A tryptophan sits in a strand of the UPF0102 protein B6D55_00125, from an unclassified member of Candidatus Omnitrophota, offering a binder both a broad aromatic face and a hydrogen bond donor. A 94-residue minibinder was modelled against this site and then altered, with each mutant compared to the best design so far, the reference. All structures and binding effects here came from computation rather than experiment.

Target: MNKGRVYEEKASQFLSLKGYKILERNFFSSAGEIDIIAQDKRDLVFVEVKERKNTFYSPYEAVERNKRRKIIQTAKYYLLRRKIKNTPLRFDVVSITEGKNWRVYELIKDAFSVDE

Starting binder: QLLTADLLKLSADDLKKYFKDHKDEINKKFGTNLTDDIIDKVVDLIEKARKKNGPNLPVSVIAQALAEAGAFPPGRLFDDVIKPPNVDIGVWVD

Computed backbone of the complex, before any changes:
Amino acid sequence: MNKGRVYEEKASQFLSLKGYKILERNFFSSAGEIDIIAQDKRDLVFVEVKERKNTFYSPYEAVERNKRRKIIQTAKYYLLRRKIKNTPLRFDVVSITEGKNWRVYELIKDAFSVDE
Amino acid sequence: QLLTADLLKLSADDLKKYFKDHKDEINKKFGTNLTDDIIDKVVDLIEKARKKNGPNLPVSVIAQALAEAGAFPPGRLFDDVIKPPNVDIGVWVD
């Protein structure tokens, strides 16, 4: 399992502990990909997983505008493909900072929206 | 709240005093094993982070410093370590 898939697995486990129901992983479209798709209460949540490698600290970076656009387009394709209508949507980020023998997870709820 | 981003703006001496004064409460609330030696390591790590990255550090740096200094027992996921608005922070140690 490559490092990207390892971090997605760890993020899925963390999200499950926070009460998310994992629906799909690694959903692809011609526009891009979504790492995790989950249900959090009434919200359908599209999750981007970000890795920060082993230095004591690396500043968290917001999802870039172009990356946000690709995620949003892929989410729209998901909604069409699964025939989902009239459901609240949310875009979250899970950032994982890996140290020598530790991980710190940051779950940022509602990290960006369709209109941004 | 015991662990906030405002702590990251304190001098090294004030930060050390804060952790020593609240050691038992932090240990009880978060399941950590703070000792005076671990507190010294935490403060040193935070000072290094300030020097490398400037004064406006995110609150997760406290969780990273605690983990690096050995404040968390291994083999358990600690969730809700720090809860700024819209952010949940968790820690795992191998």

In the starting model, the binder's helix 4 lay across that tryptophan, W102, and the target's V104, F56 and Y57. The binder's strand 2 paired with the target's backbone at R103, Y105 and L107, while a binder loop reached a target helix bearing F14, L17 and K18.

The first mutant, E68L in helix 4, was predicted to bind more weakly. The glutamate had both rested against the target's W102 and hydrogen bonded to it. Leucine touched W102 and neighboring F56 but could not form the bond, and binder D94 lost its salt bridge to target R103. The extra nonpolar contact apparently did not repay those losses.

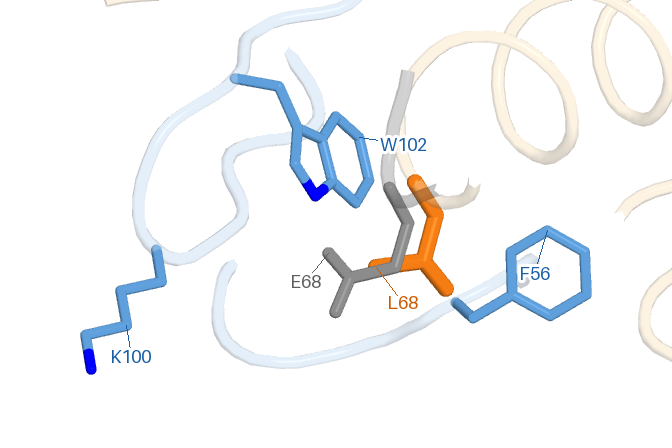
E68L beside the target's F56, K100 and W102, with the old side chain gray, the new one orange and target residues blue. Only one of the repeated predictions is pictured each time, with dashes for its possible hydrogen bonds; a bond that most other predictions lack is treated as absent in the text.

A67S/D79Q/V87L/D88L left predicted binding unchanged. Serine in helix 4 still met the target's W102, and loop position 79 still only grazed its K18. In strand 2, L87 stayed against target E106, while L88 gave up a salt bridge to K18 but kept the backbone pairing with target L107.

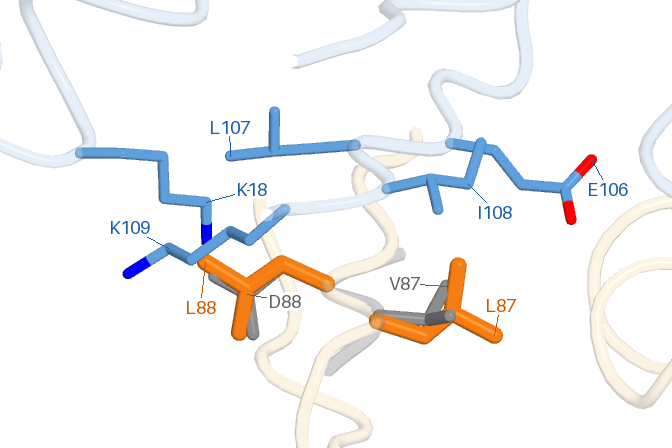
D88L and V87L with the target's K18, E106, L107 and K109.

D88G on its own also made no real difference to computed binding. Glycine removed the salt bridge and the side-chain packing on the target's K18 and L107, leaving only the backbone hydrogen bond to L107. This suggested that the strand pairing mattered more here than the side chain.

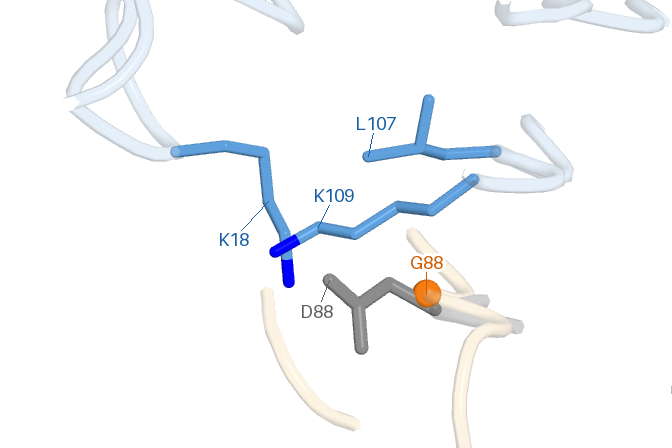
D88G with the target's K18, L107 and K109.

Reversing a loop charge with D80R left predicted binding where it was. The aspartate had formed a salt bridge with the target's K18, whereas arginine found no lasting partner. Exposed ion pairs compete with water, which may explain why this one was dispensable.

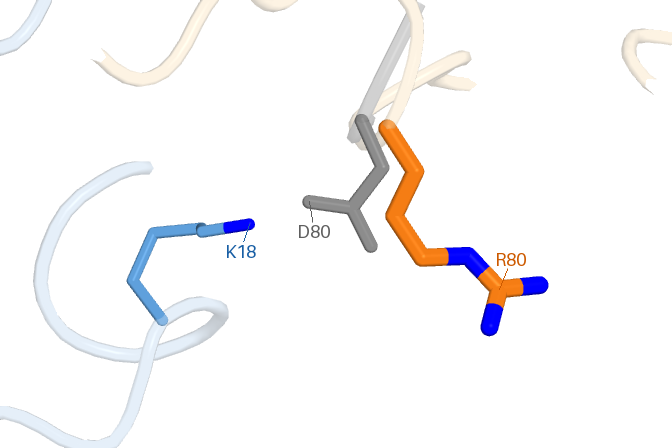
D80R with the target's K18.

V91A, in strand 2, was predicted to bind about as tightly as the reference. Valine had only brushed the target's R103 and V104, so shortening it to alanine removed little from the interface.

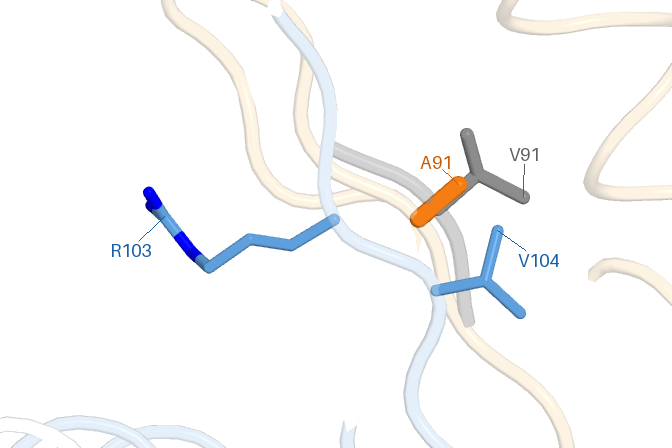
V91A with the target's R103 and V104.

With Q64F, computed binding went up, and this mutant became the reference. The glutamine in helix 4 had sat among the target's F56, T97, W102 and V104, and phenylalanine touched the same residues. The likely gain was in chemistry: a hydrophobic ring suits these largely nonpolar surroundings better than an amide, which must shed water to enter.

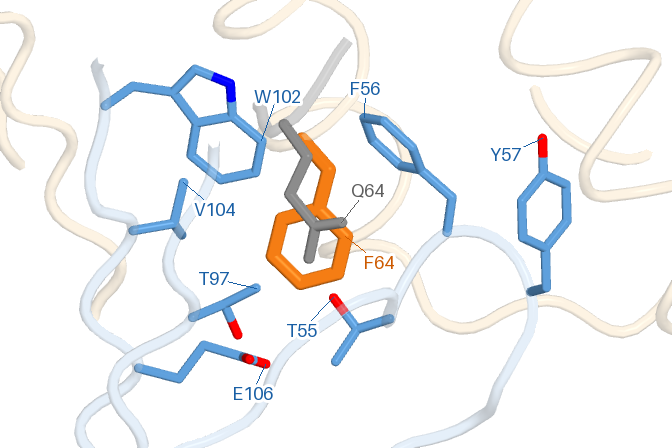
Q64F with the target's F56, Y57, T97, W102 and V104.

E68D/D79E/N86S/V93L was predicted to bind far more weakly. The shorter D68 kept its hydrogen bond to the target's W102, and L93 now leaned on that ring too. In the binder's loops, E79 traded a salt bridge with target K18 for contact with L17, and S86 lost a backbone hydrogen bond to target K109. No single change could be blamed for the drop.

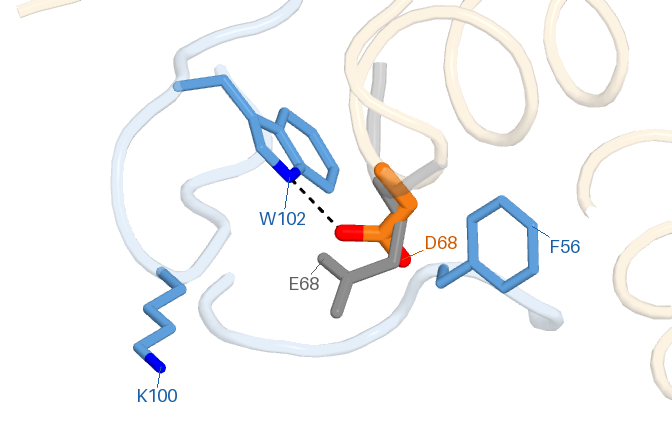
E68D with the target's F56, K100 and W102.

Predicted binding was unchanged by G90A. This strand 2 position kept its backbone hydrogen bond to the target's Y105, and the new methyl group reached target F14. Binder L77 lost its own contact with F14 and other packing loosened, perhaps cancelling any benefit.

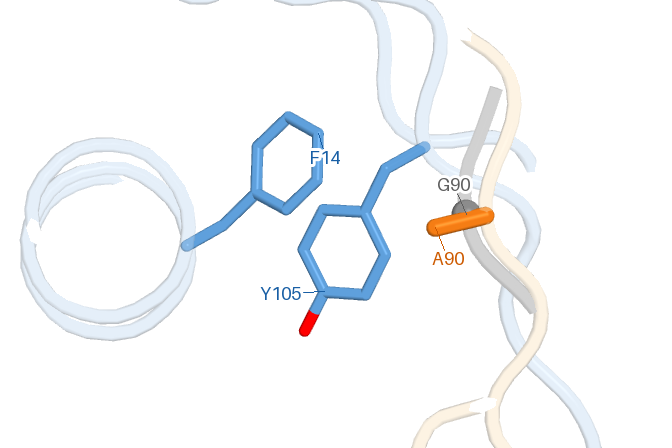
G90A with the target's F14 and Y105.

A65L in helix 4 likewise held computed binding level. Leucine settled against the target's F56, which alanine had only skimmed, but several contacts elsewhere slipped, including binder L77 on target Y105. There seemed to be room for bulk here, without a reward for it.

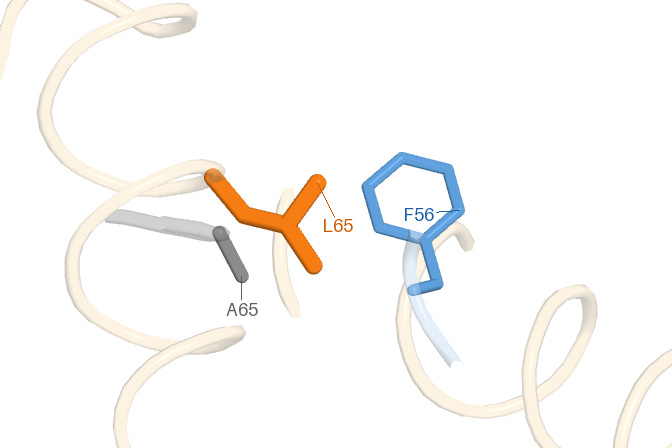
A65L with the target's F56.

For N53A/D88I/G90F/W92M, predicted binding was reduced. Alanine in helix 3 lost the asparagine's hydrogen bond to the backbone of target Y57. All three altered strand 2 positions lost their backbone bonds to the target's L107, Y105 and R103. Phenylalanine may have been too large where glycine had been, prying the strands apart, though it was not tested alone.

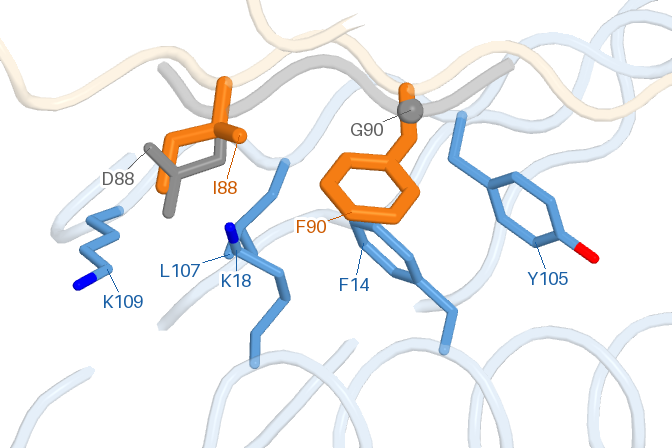
D88I and G90F with the target's F14, K18, Y105, L107 and K109.

Computed binding fell sharply with P58L/A65V/W92M/V93Q. In the reference, the binder's loop residue P58 had rested on target P59, and its W92 had paired with and lain against target R103, while A65 and V93 made only glancing contacts. The mutant could not be placed reliably on the target, so no new contacts were available to explain the loss.

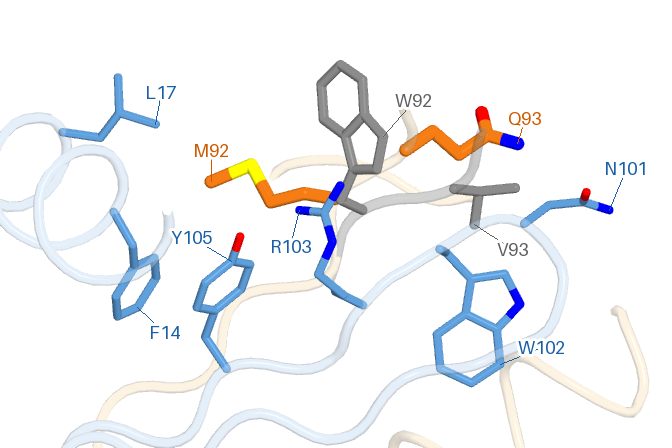
W92M and V93Q with the target's N101, W102, R103 and Y105.

V87E produced no appreciable shift in predicted binding. Like valine, the glutamate in strand 2 touched the target's I108, but it also brought a negative charge near target E106. A flexible side chain with access to water could plausibly soften that repulsion.

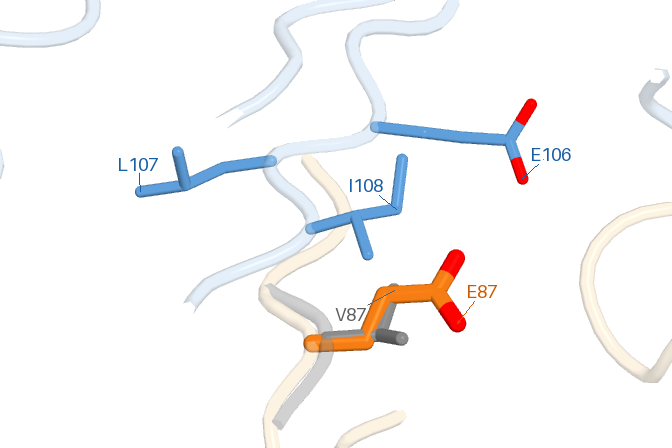
V87E with the target's E106, L107 and I108.

V93T, toward the end of strand 2, was predicted to bind more weakly. Valine had hardly touched the target's N101 and W102, while the similarly shaped but polar threonine pressed on W102. Binder E68 lost its packing on that ring, and binder D79 and D94 lost salt bridges to target K18 and R103. The cost may have been indirect, since the added contact did not explain it.

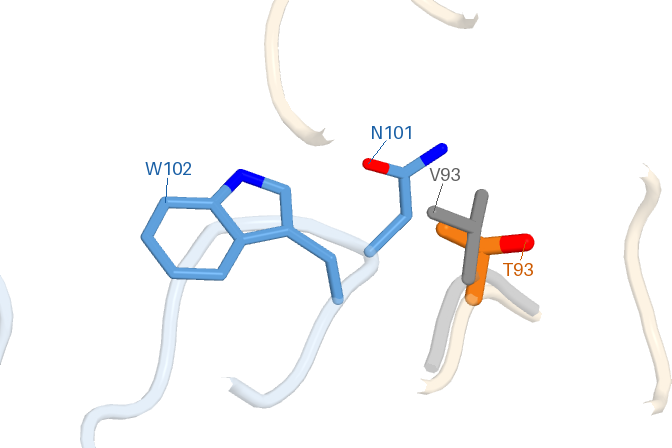
V93T with the target's N101 and W102.

V61A improved predicted binding and joined Q64F in the reference. Valine in helix 4 had only grazed the target's F56, yet the smaller alanine packed against it, and binder P58 gained contact with target Y57. Trimming the side chain probably let this part of the binder sit closer, outweighing the loss of some polar contacts elsewhere.

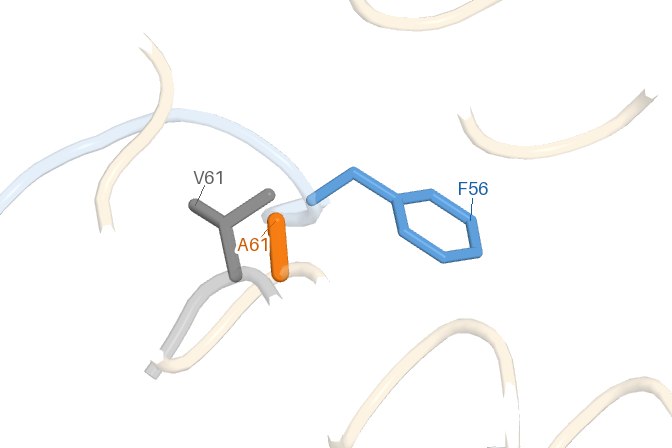
V61A with the target's F56.

A63T/A65Q/I89F/D94K sent computed binding far down. In helix 4, T63 stayed on the target's V104 and Q65 reached its F56. In strand 2, F89 pressed on target V104 and E106, while K94, just beyond, lost the salt bridge to target R103. Binder P58 also came away from target Y57. Crowding around V104 and the charge reversal were both plausible causes, but neither was isolated.

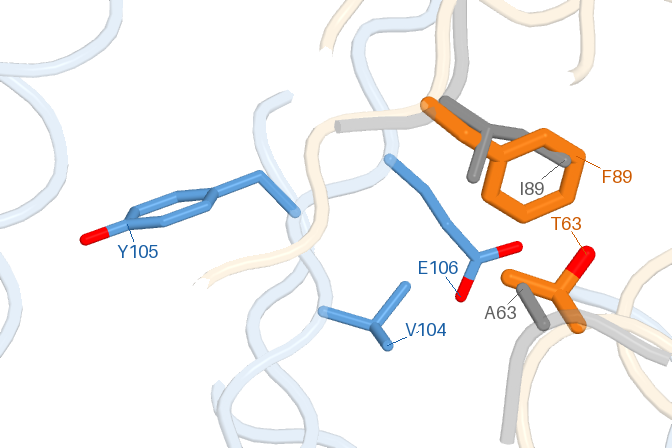
I89F and A63T with the target's V104, Y105 and E106.

D79L/P84E/P85G/G90A was predicted to bind more tightly, and all four substitutions entered the reference. Loop residue 79 exchanged its salt bridge with target K18 for leucine packing on the target's F14 and L17. A90 also touched F14 while keeping its strand pairing. Positions 84 and 85 made no stable target contact before or after. Better cover of this hydrophobic patch was a reasonable explanation, but G90A alone had been neutral earlier, and removing two prolines could also have mattered.

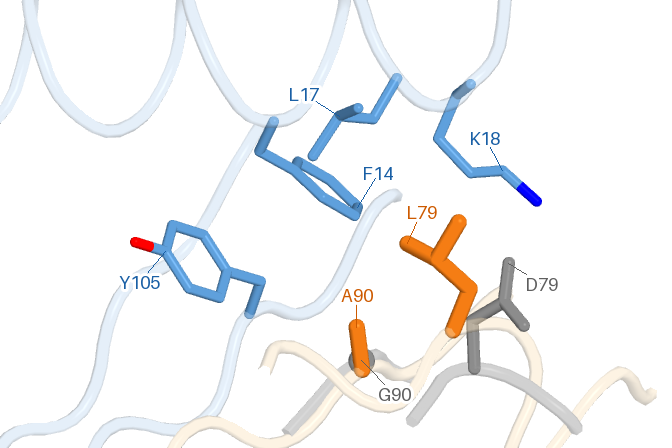
G90A and D79L with the target's F14, L17, K18 and Y105.

With F64I, predicted binding stayed about the same, so phenylalanine was retained. Isoleucine kept contact with the target's F56, W102 and V104, though it no longer reached Y57 or T97. Taken with Q64F, this suggested that the position benefited from a sizeable hydrophobic group, aromatic or not.

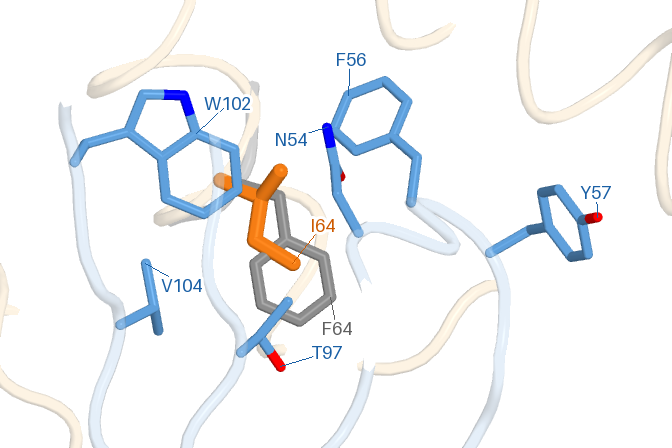
F64I with the target's F56, Y57, T97, W102 and V104.

The best design overall carried V61A/Q64F/D79L/P84E/P85G/G90A. It was predicted to bind far more tightly than the starting binder, with a confidently modelled interface.

Final binder: QLLTADLLKLSADDLKKYFKDHKDEINKKFGTNLTDDIIDKVVDLIEKARKKNGPNLPVSAIAFALAEAGAFPPGRLFLDVIKEGNVDIAVWVD

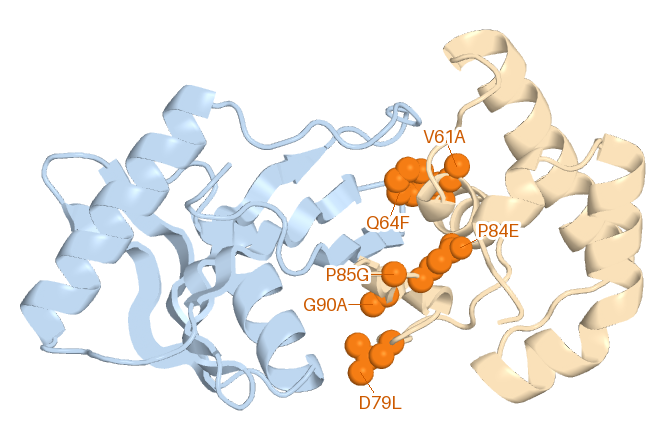
The final complex, with the target pale blue, the binder pale orange and side chains that differ from the start as orange spheres.

For this target, the predictions favor a helix laid over F56, Y57, W102 and V104. On the binder, that means phenylalanine or isoleucine at 64, a small alanine at 61, and glutamate rather than leucine at 68 to hydrogen bond with W102. They also favor intact backbone pairing from binder positions 88, 90 and 92 to the target's L107, Y105 and R103, with valine kept at 93. Leucine at binder 79 and alanine at 90 suited the target's F14 and L17 patch, although their predicted benefit appeared only within a combined mutant.

Individual salt bridges to the target's K18 counted for little in the models. The changes to avoid are threonine at binder 93 and leucine at 68, each of which lowered predicted binding alone. Bulky residues at 89 or 90 and replacement of W92 also deserve caution, though they were seen only alongside other substitutions.